The target was Immunity protein 26 from Actinomycetes, possibly a single domain of it.

Target sequence: MGRTNYQEGDWFAVPLRTGGYAIGLVARASRDGILLGYFFGPRRDEIPSLTDVDDLAQGDALLVGRFGHLGLEQGRWPIVGRLANWSRDAWPMPALVRYEELSGRSFKVTYAEDDPSRLVREDRILPGAAEQRPRDGLMGPGFVEKVLTGAAR

Starting minibinder sequence: NEVDVEGKIEQIVYEYKRAGKKNPKKLIEKFLAIKKIAKKQGFDLEDVLDFFKAVLEVNGMDYEEVKRRA

Predicted complex (target, then binder):
Amino acid sequence: MGRTNYQEGDWFAVPLRTGGYAIGLVARASRDGILLGYFFGPRRDEIPSLTDVDDLAQGDALLVGRFGHLGLEQGRWPIVGRLANWSRDAWPMPALVRYEELSGRSFKVTYAEDDPSRLVREDRILPGAAEQRPRDGLMGPGFVEKVLTGAAR
Amino acid sequence: NEVDVEGKIEQIVYEYKRAGKKNPKKLIEKFLAIKKIAKKQGFDLEDVLDFFKAVLEVNGMDYEEVKRRA
Repeated sequence: MGRTNYQEGDWFAVPLRTGGYAIGLVARASRDGILLGYFFGPRRDEIPSLTDVDDLAQGDALLVGRFGHLGLEQGRWPIVGRLANWSRDAWPMPALVRYEELSGRSFKVTYAEDDPSRLVREDRILPGAAEQRPRDGLMGPGFVEKVLTGAAR
Repeated sequence: NEVDVEGKIEQIVYEYKRAGKKNPKKLIEKFLAIKKIAKKQGFDLEDVLDFFKAVLEVNGMDYEEVKRRA
């Protein structure tokens, strides 16, 4: 991956199916175009400014997970910019969960702190332990928009 | 339970790229399987193909070349 339109720490707008925008953050970016994102409401009529996002924290996110960079690269998701105080410590790389349908097993999935494309370990867990963790997988831009349209009010 | 067709397409392209782009036939077979799922869900199949082409393009690849090698 040579050049990209985004960088780690970039805030961006996600257009909603009902009109308006939700907010996203590139918390991690891999060379392969797999990103880790935090996504926020509420729905806004206009693309947010950096002052609209400077008080957001990881606990405010409506959706957290790995997503592909297509929306950012095509300009479908306008990039707003990066705050001067960007810090990975404020935006951790979370453990994710994967449900394996054929076996009924649940797994805690750990990616590298600096690389959401590099799997470090998988640990089998009880299904109840998975309920409050973000899901593993790779989210497409339409899926993200649909989830946020339902969640951001 | 909505299927993330776009995410599935991105995943198979990522896997193909990480494997060194050595098995375009497997990539096309996986895409065709996803296309069948998309058809059952009522997706416009031309849009699904266009999305697959776009994912290849942003990752430095070309659909016609992948198909030719498959």

All structures and binding outcomes described here were predicted by computation, and none was measured in an assay.

## Candidate 1: E10K/R18H

The first candidate carried E10K/R18H, and its predicted binding was far weaker than that of the starting design. In the binder's first helix, Glu10 had rested against target Gly68 and Leu138, while Arg18 only grazed target Asp32. The variant could not be placed reliably on the target. Charge reversal at the more engaged position 10 seemed the likelier cause, and neither swap was kept.

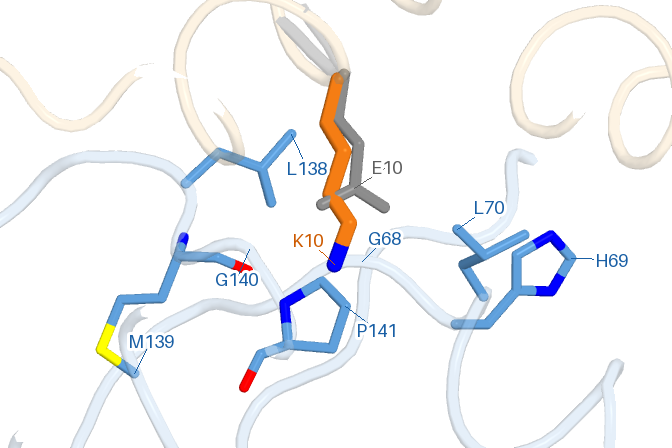
E10K overlaid on the earlier pose near target Gly68, His69, Leu70 and Leu138, with the old side chain gray, the new one orange and target residues blue. Here and below, any dashes link polar atoms that lie close in one sampled model; the description keeps to bonds found in a majority of the models.

## Candidate 2: L32N/N59D

L32N/N59D was predicted to leave the binder far better able to bind the target. Binder position 32, in the second helix, made no lasting target contact as either residue. In the third helix, Asn59 had brushed target Asp32 and His69, whereas Asp59 brushed target Met1 and His69. A carboxylate may have suited the nearby histidine, but such faint contacts did not explain so large a gain. This became the best design so far, and both swaps were carried forward.

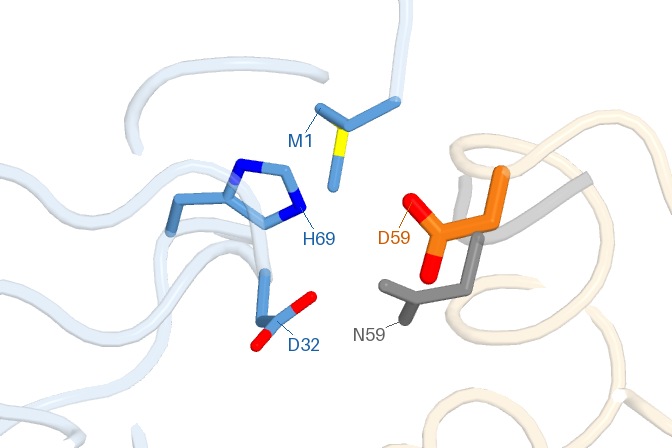
N59D beside target Met1, Asp32 and His69.

## Candidate 3: E6P/D59W

Much weaker binding was computed for E6P/D59W than for the best design so far. Binder Glu6 had lain against target Pro141 and hydrogen-bonded to the backbone of Gly142. Proline cannot make that side-chain bond and may have distorted the helix, while tryptophan replaced the newly gained acid with a bulky ring. No dependable complex emerged, and the pair was dropped.

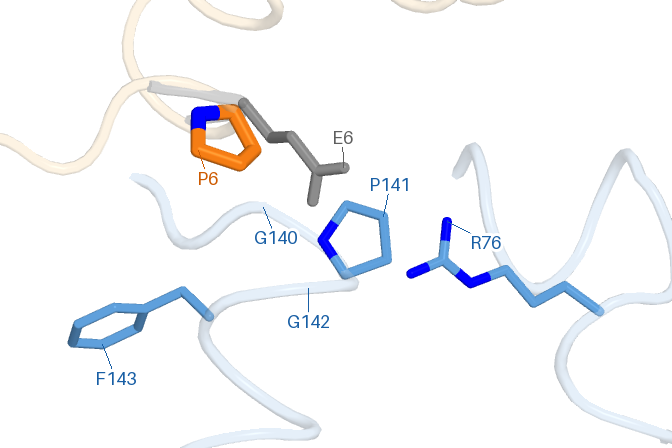
E6P overlaid on the earlier pose near target Arg76, Pro141 and Gly142.

## Candidate 4: E6L/E10Q

E6L/E10Q appeared, in the prediction, to render the binder far less potent at binding than the best design so far. The swaps removed two acids from its first helix: Glu6, bonded to the backbone of target Gly142, and Glu10, next to target Gly68 and Leu138. Leucine has no hydrogen-bonding side chain, and glutamine keeps glutamate's shape without its charge. Either loss could have left the binder's position uncertain, as it now was, and both swaps were discarded.

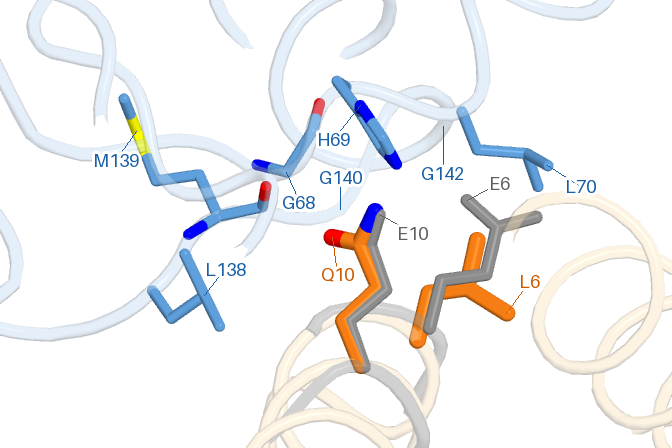
E6L and E10Q overlaid on the earlier pose near target Gly68, Leu138 and Gly142.

## Candidate 5: N1S/G7D

Introducing N1S/G7D was expected to lower binding sharply. Binder Asn1 had lightly touched target Lys146, and binder Gly7 had skimmed the target loop from Leu138 to Gly140. The variant, which had no reliable placement, was set aside. Having no side chain, glycine may have allowed a close approach to the loop that aspartate obstructed.

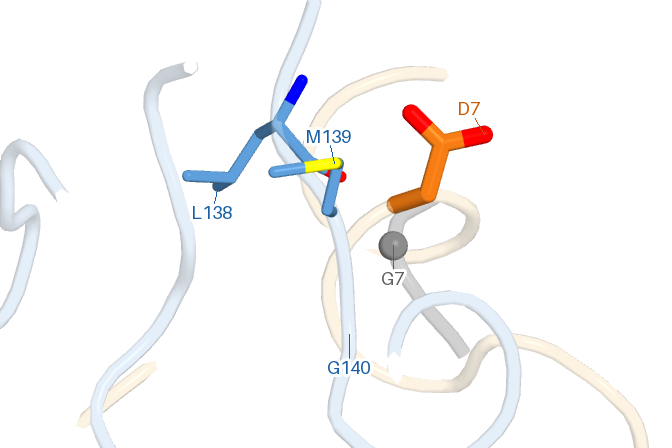
G7D beside target Leu138, Met139 and Gly140.

## Candidate 6: D4L/E6N

With D4L/E6N came a steep decline in predicted binding. Asp4, in the binder's opening loop, had hydrogen-bonded to the backbone of target Gly140 and leaned on Phe143, close to where binder Glu6 met target Gly142. These target residues lie around the start of a helix, where exposed backbone amides generally welcome negative charge. Removing both acids plausibly explained why no convincing complex was modelled, and the swaps went no further.

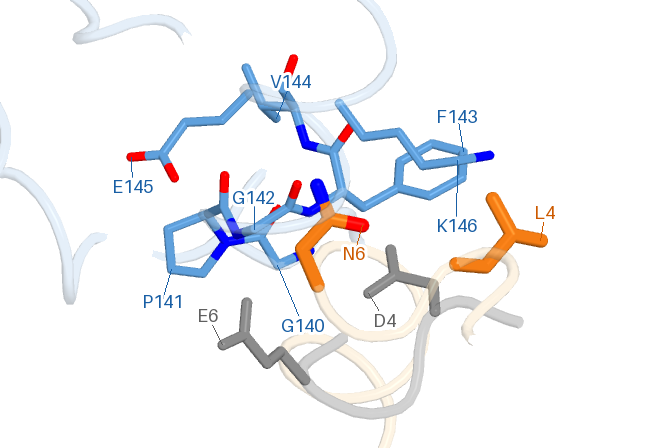
D4L and E6N overlaid on the earlier pose near target Gly140, Pro141, Gly142 and Phe143.

## Candidate 7: E2D/M61L

For E2D/M61L, predicted binding was about on par with that of the best design so far. Binder Glu2 had formed a salt bridge with target Arg17 and contacted Lys146; the shorter Asp2 bridged to target Lys146 instead. One ion pair apparently stood in for another. Binder loop position 61 had no persistent target contact before or after, and the swaps were not adopted.

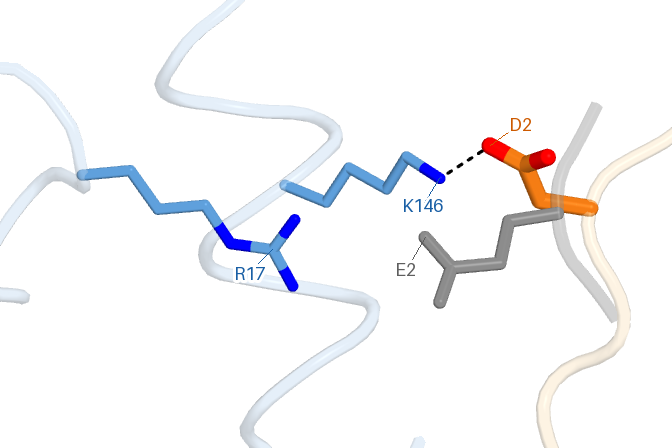
E2D beside target Arg17 and Lys146.

## Candidate 8: E2R/D4P

The E2R/D4P candidate was modelled as far less able to bind. Neither new residue held on to the target, so the binder lost its links from position 2 to target Arg17 and Lys146, and from position 4 to target Gly140 and Phe143. Binder Glu6 also came away from target Pro141. Arginine was probably unwelcome beside two basic residues, and proline lacked aspartate's hydrogen-bonding group. The pair was rejected.

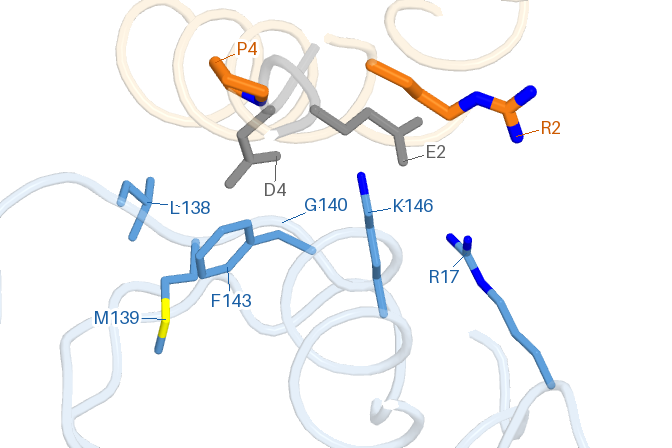
E2R and D4P with target Arg17, Gly140, Phe143 and Lys146.

## Candidate 9: F51Y/V58K

The computation for F51Y/V58K gave much weaker binding. In the binder's third helix, Tyr51 retained phenylalanine's contacts with target Leu70 and Pro141, and Lys58 retained valine's with target Leu70 and Glu73, adding a salt bridge to the latter. Binder Glu6 gained a salt bridge to target Arg76, and binder Val55 replaced Ala54 against target Leu70, but binder Lys17 lost its hydrogen bond to the backbone of target Asp32. These mixed changes did not readily explain the decline, and neither swap was retained.

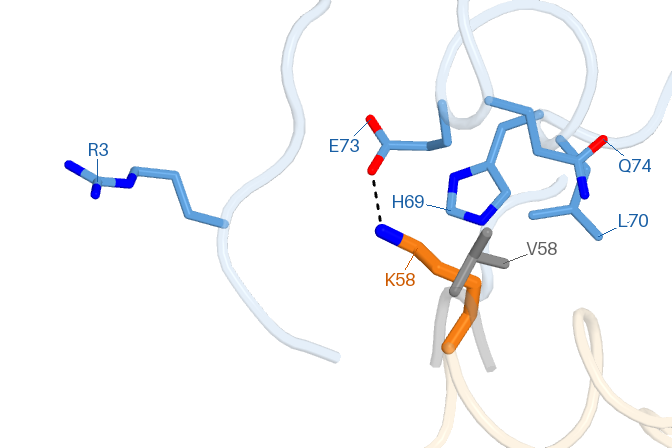
V58K beside target His69, Leu70, Glu73 and Gln74.

## Candidate 10: D4E/Y14N

Relative to the best design so far, D4E/Y14N rendered predicted binding far less potent. Tyr14, in the binder's first helix, had covered target Asp32, Ile34 and Ser117 and hydrogen-bonded to the Ser117 backbone. Asparagine was probably too small to span that patch, while the longer acid at binder position 4 may have been misaligned with target Gly140. The candidate lacked a well-defined pose and was dropped.

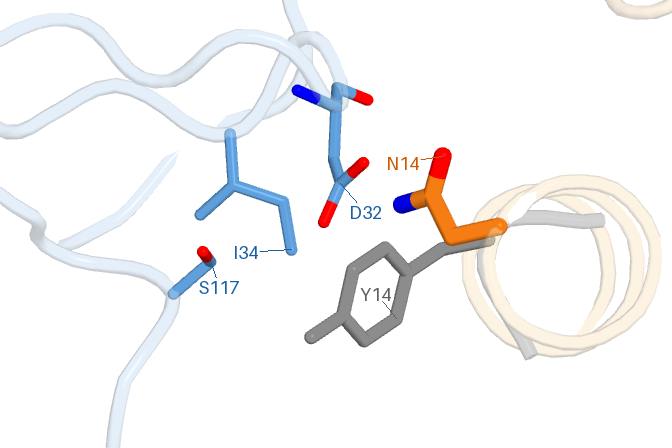
Y14N beside target Asp32, Ile34 and Ser117.

## Candidate 11: D4L/D59G

Introducing D4L/D59G greatly lowered computed binding. Leucine resembles aspartate in shape but could not reproduce the side-chain bond from binder Asp4 to target Gly140. Glycine removed the binder's acid near target His69 and may have loosened the third helix. No trustworthy placement was found, and the best design so far stood.

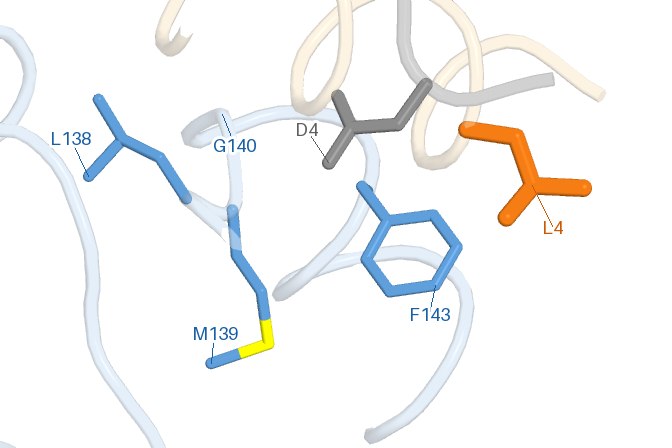
D4L overlaid on the earlier pose near target Met139, Gly140 and Phe143.

## Candidate 12: D4I/V55M

D4I/V55M brought a large drop in predicted binding. Binder Val55 had made only glancing contact with target Leu70, so the loss of Asp4 from its site at target Gly140 and Phe143 was the more obvious suspect, although crowding by methionine could not be excluded. The complex was again poorly defined, and the swaps were left behind.

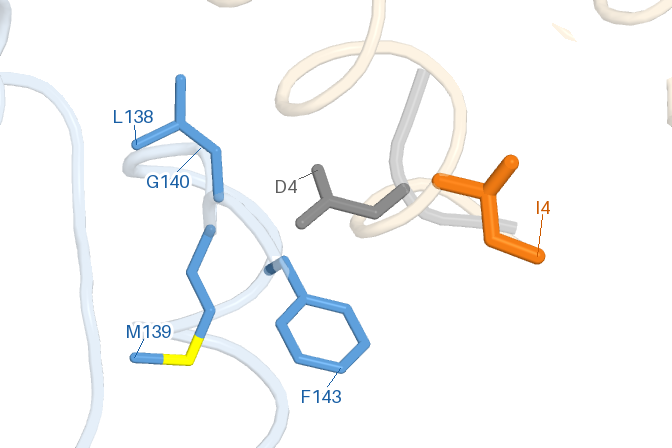
D4I overlaid on the earlier pose near target Gly140 and Phe143.

## Candidate 13: E6N/K17L

When E6N/K17L was assessed, its computed binding was far weaker than that of the best design so far. Binder Glu6 and Lys17 had hydrogen-bonded to the target backbone at Gly142 and Asp32, respectively. A shorter, neutral asparagine and a nonpolar leucine may therefore have released the first helix at both ends. The variant had no secure position on the target and was not kept.

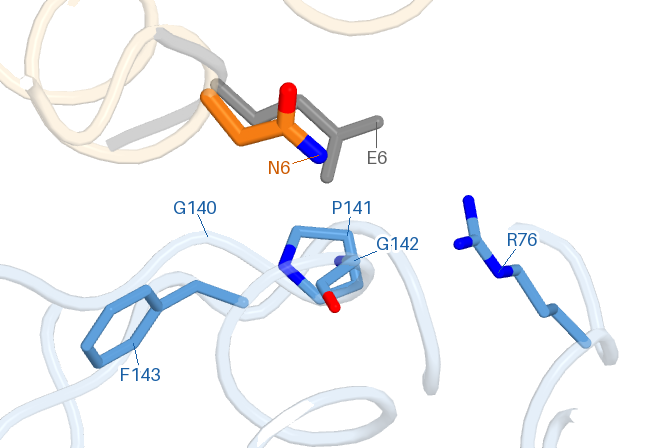
E6N overlaid on the earlier pose near target Arg76, Pro141 and Gly142.

## Candidate 14: D4E/F51W

D4E/F51W was expected to leave the binder much less able to engage the target. Glutamate preserved the charge of binder Asp4 but perhaps not its fit to target Gly140, and tryptophan may have been too large for the space binder Phe51 had occupied by target Leu70 and Pro141. With no reliable pose, neither explanation could be checked. Both swaps were discarded.

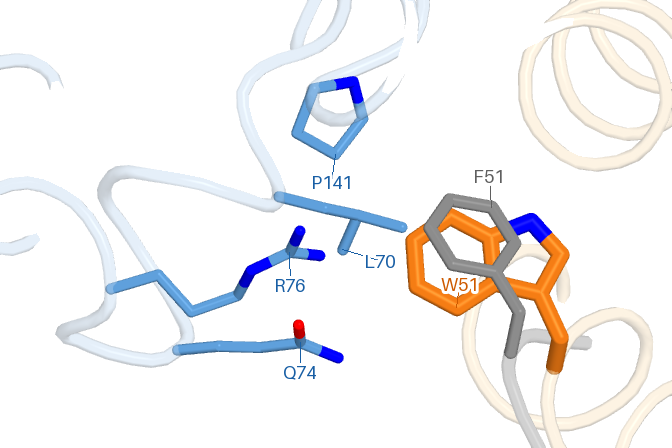
F51W beside target Leu70, Gln74, Arg76 and Pro141.

## Candidate 15: E2R/A54L

Far weaker binding was calculated for E2R/A54L. Binder Arg2 lost the salt bridge that glutamate had made with target Arg17 and merely grazed Lys146. Binder Leu54 reached target Gln74 as well as Leu70, which alanine had already contacted, and the binder shifted on the target. The added bulk may have displaced it, or charge repulsion at position 2 may have done so. The pair was set aside.

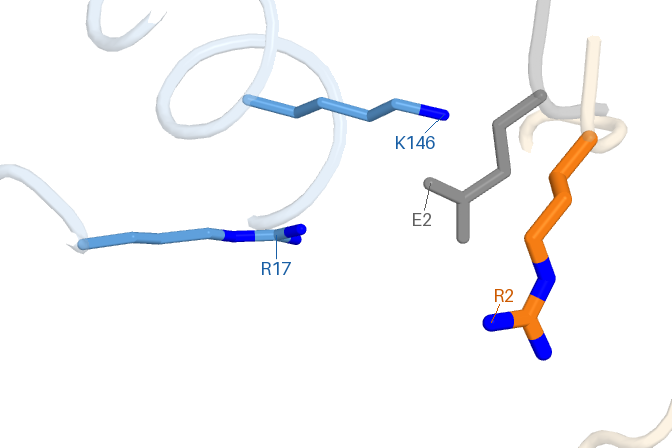
E2R beside target Arg17 and Lys146.

## Candidate 16: D4L/V58L

As modelled, D4L/V58L made the binder far less potent at binding than the best design so far. Binder Val58 had sat against target Leu70 and Glu73, and leucine was a modest enlargement. It arrived, however, with another removal of the binder aspartate that bonded to target Gly140, so its own effect remained unknown. The candidate could not be positioned with confidence and was rejected.

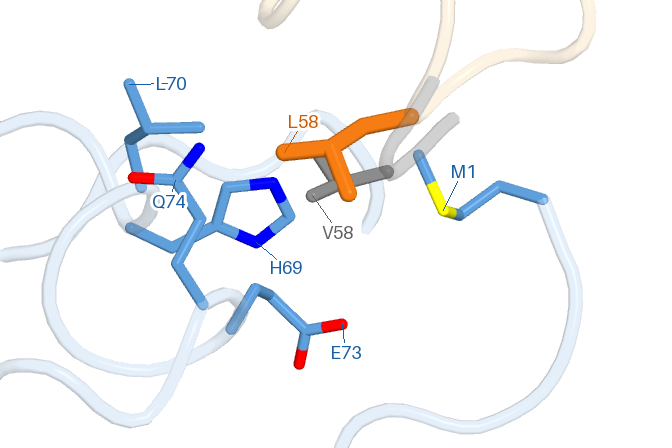
V58L beside target His69, Leu70 and Glu73.

## Candidate 17: D4P/E10L

Introducing D4P/E10L was predicted to reduce binding severely. Binder Pro4 still touched target Phe143 but lacked the bond to Gly140, and binder Leu10 kept target Leu138 but lost Gly68. The pose moved, with binder Glu6 sliding from target Pro141 to Gly140. Nonpolar contact evidently survived, yet seemed a poor substitute for the two acids. Neither swap was carried forward.

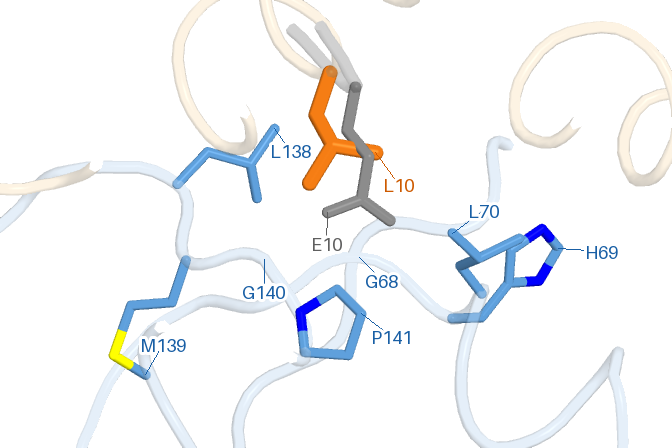
E10L beside target Gly68, Leu70 and Leu138.

## Candidate 18: Q41N/F51D

With Q41N/F51D came a large improvement in predicted binding. Binder position 41, in the second helix, had no stable target contact in either form. Asp51 gave up phenylalanine's contacts with target Leu70 and Pro141, and binder Ala54 also left Leu70. Meanwhile, binder Glu6 gained contact with target Leu70 and a salt bridge to Arg76, and the backbone of binder Asn1 hydrogen-bonded to target Lys146.

Removing the ring may have let Glu6 settle more closely, although neither swap was tested alone. The Arg76 bridge was unlikely to be the whole explanation, since it had also appeared with F51Y/V58K. Both Q41N and F51D were kept.

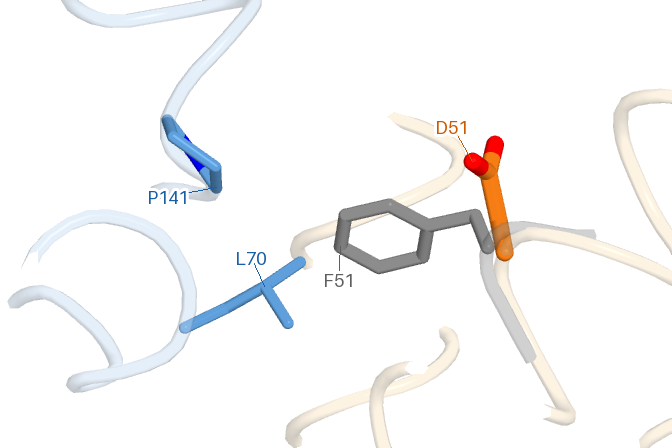
F51D with target Leu70 and Pro141.

## The resulting design and the target's preferences

The best design overall was candidate 18, which carried L32N/Q41N/F51D/N59D relative to the start. It was predicted to bind far better than the starting design, and its interface was modelled with confidence.

Final sequence: NEVDVEGKIEQIVYEYKRAGKKNPKKLIEKFNAIKKIAKKNGFDLEDVLDDFKAVLEVDGMDYEEVKRRA

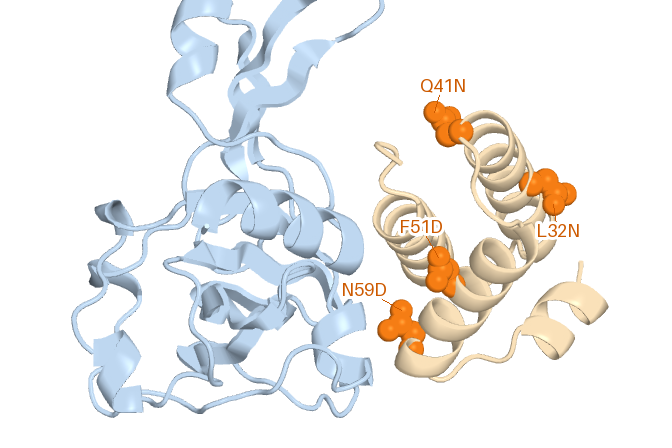
The whole final complex, with the target pale blue, the binder pale orange and the side chains that differ from the start as orange spheres.

Above all, the predictions favored three binder acids that hydrogen-bonded to the target backbone. In the final model, Asp4 bonded to target Gly140 and lay against Phe143; Glu6 bonded to target Gly142, touched Leu70 and Pro141, and paired with Arg76; and Glu10 bonded to target His69 and Leu70. Further along the first helix, the aromatic Tyr14 covered target Asp32, Ile34 and Ser117, while the long, polar Lys17 reached the backbone of target Asp32. Every candidate that altered one of these five positions fared far worse, though always with a second swap present.

On the third helix, the predictions favored compact side chains: nonpolar Val55 and Val58 against target Leu70, and Asp59, which ultimately hydrogen-bonded to target His69. Binder position 51 needed no aromatic ring, and position 2 appeared to accept either acid. Because the gains came in pairs, none could be assigned to a single swap.

With the same caution, the predictions argued against arginine at binder position 2, aspartate in place of Gly7, and larger side chains facing target Leu70. Most consistently, they argued against replacing Asp4, even with glutamate, and against removing the negative charge of Glu6 or Glu10.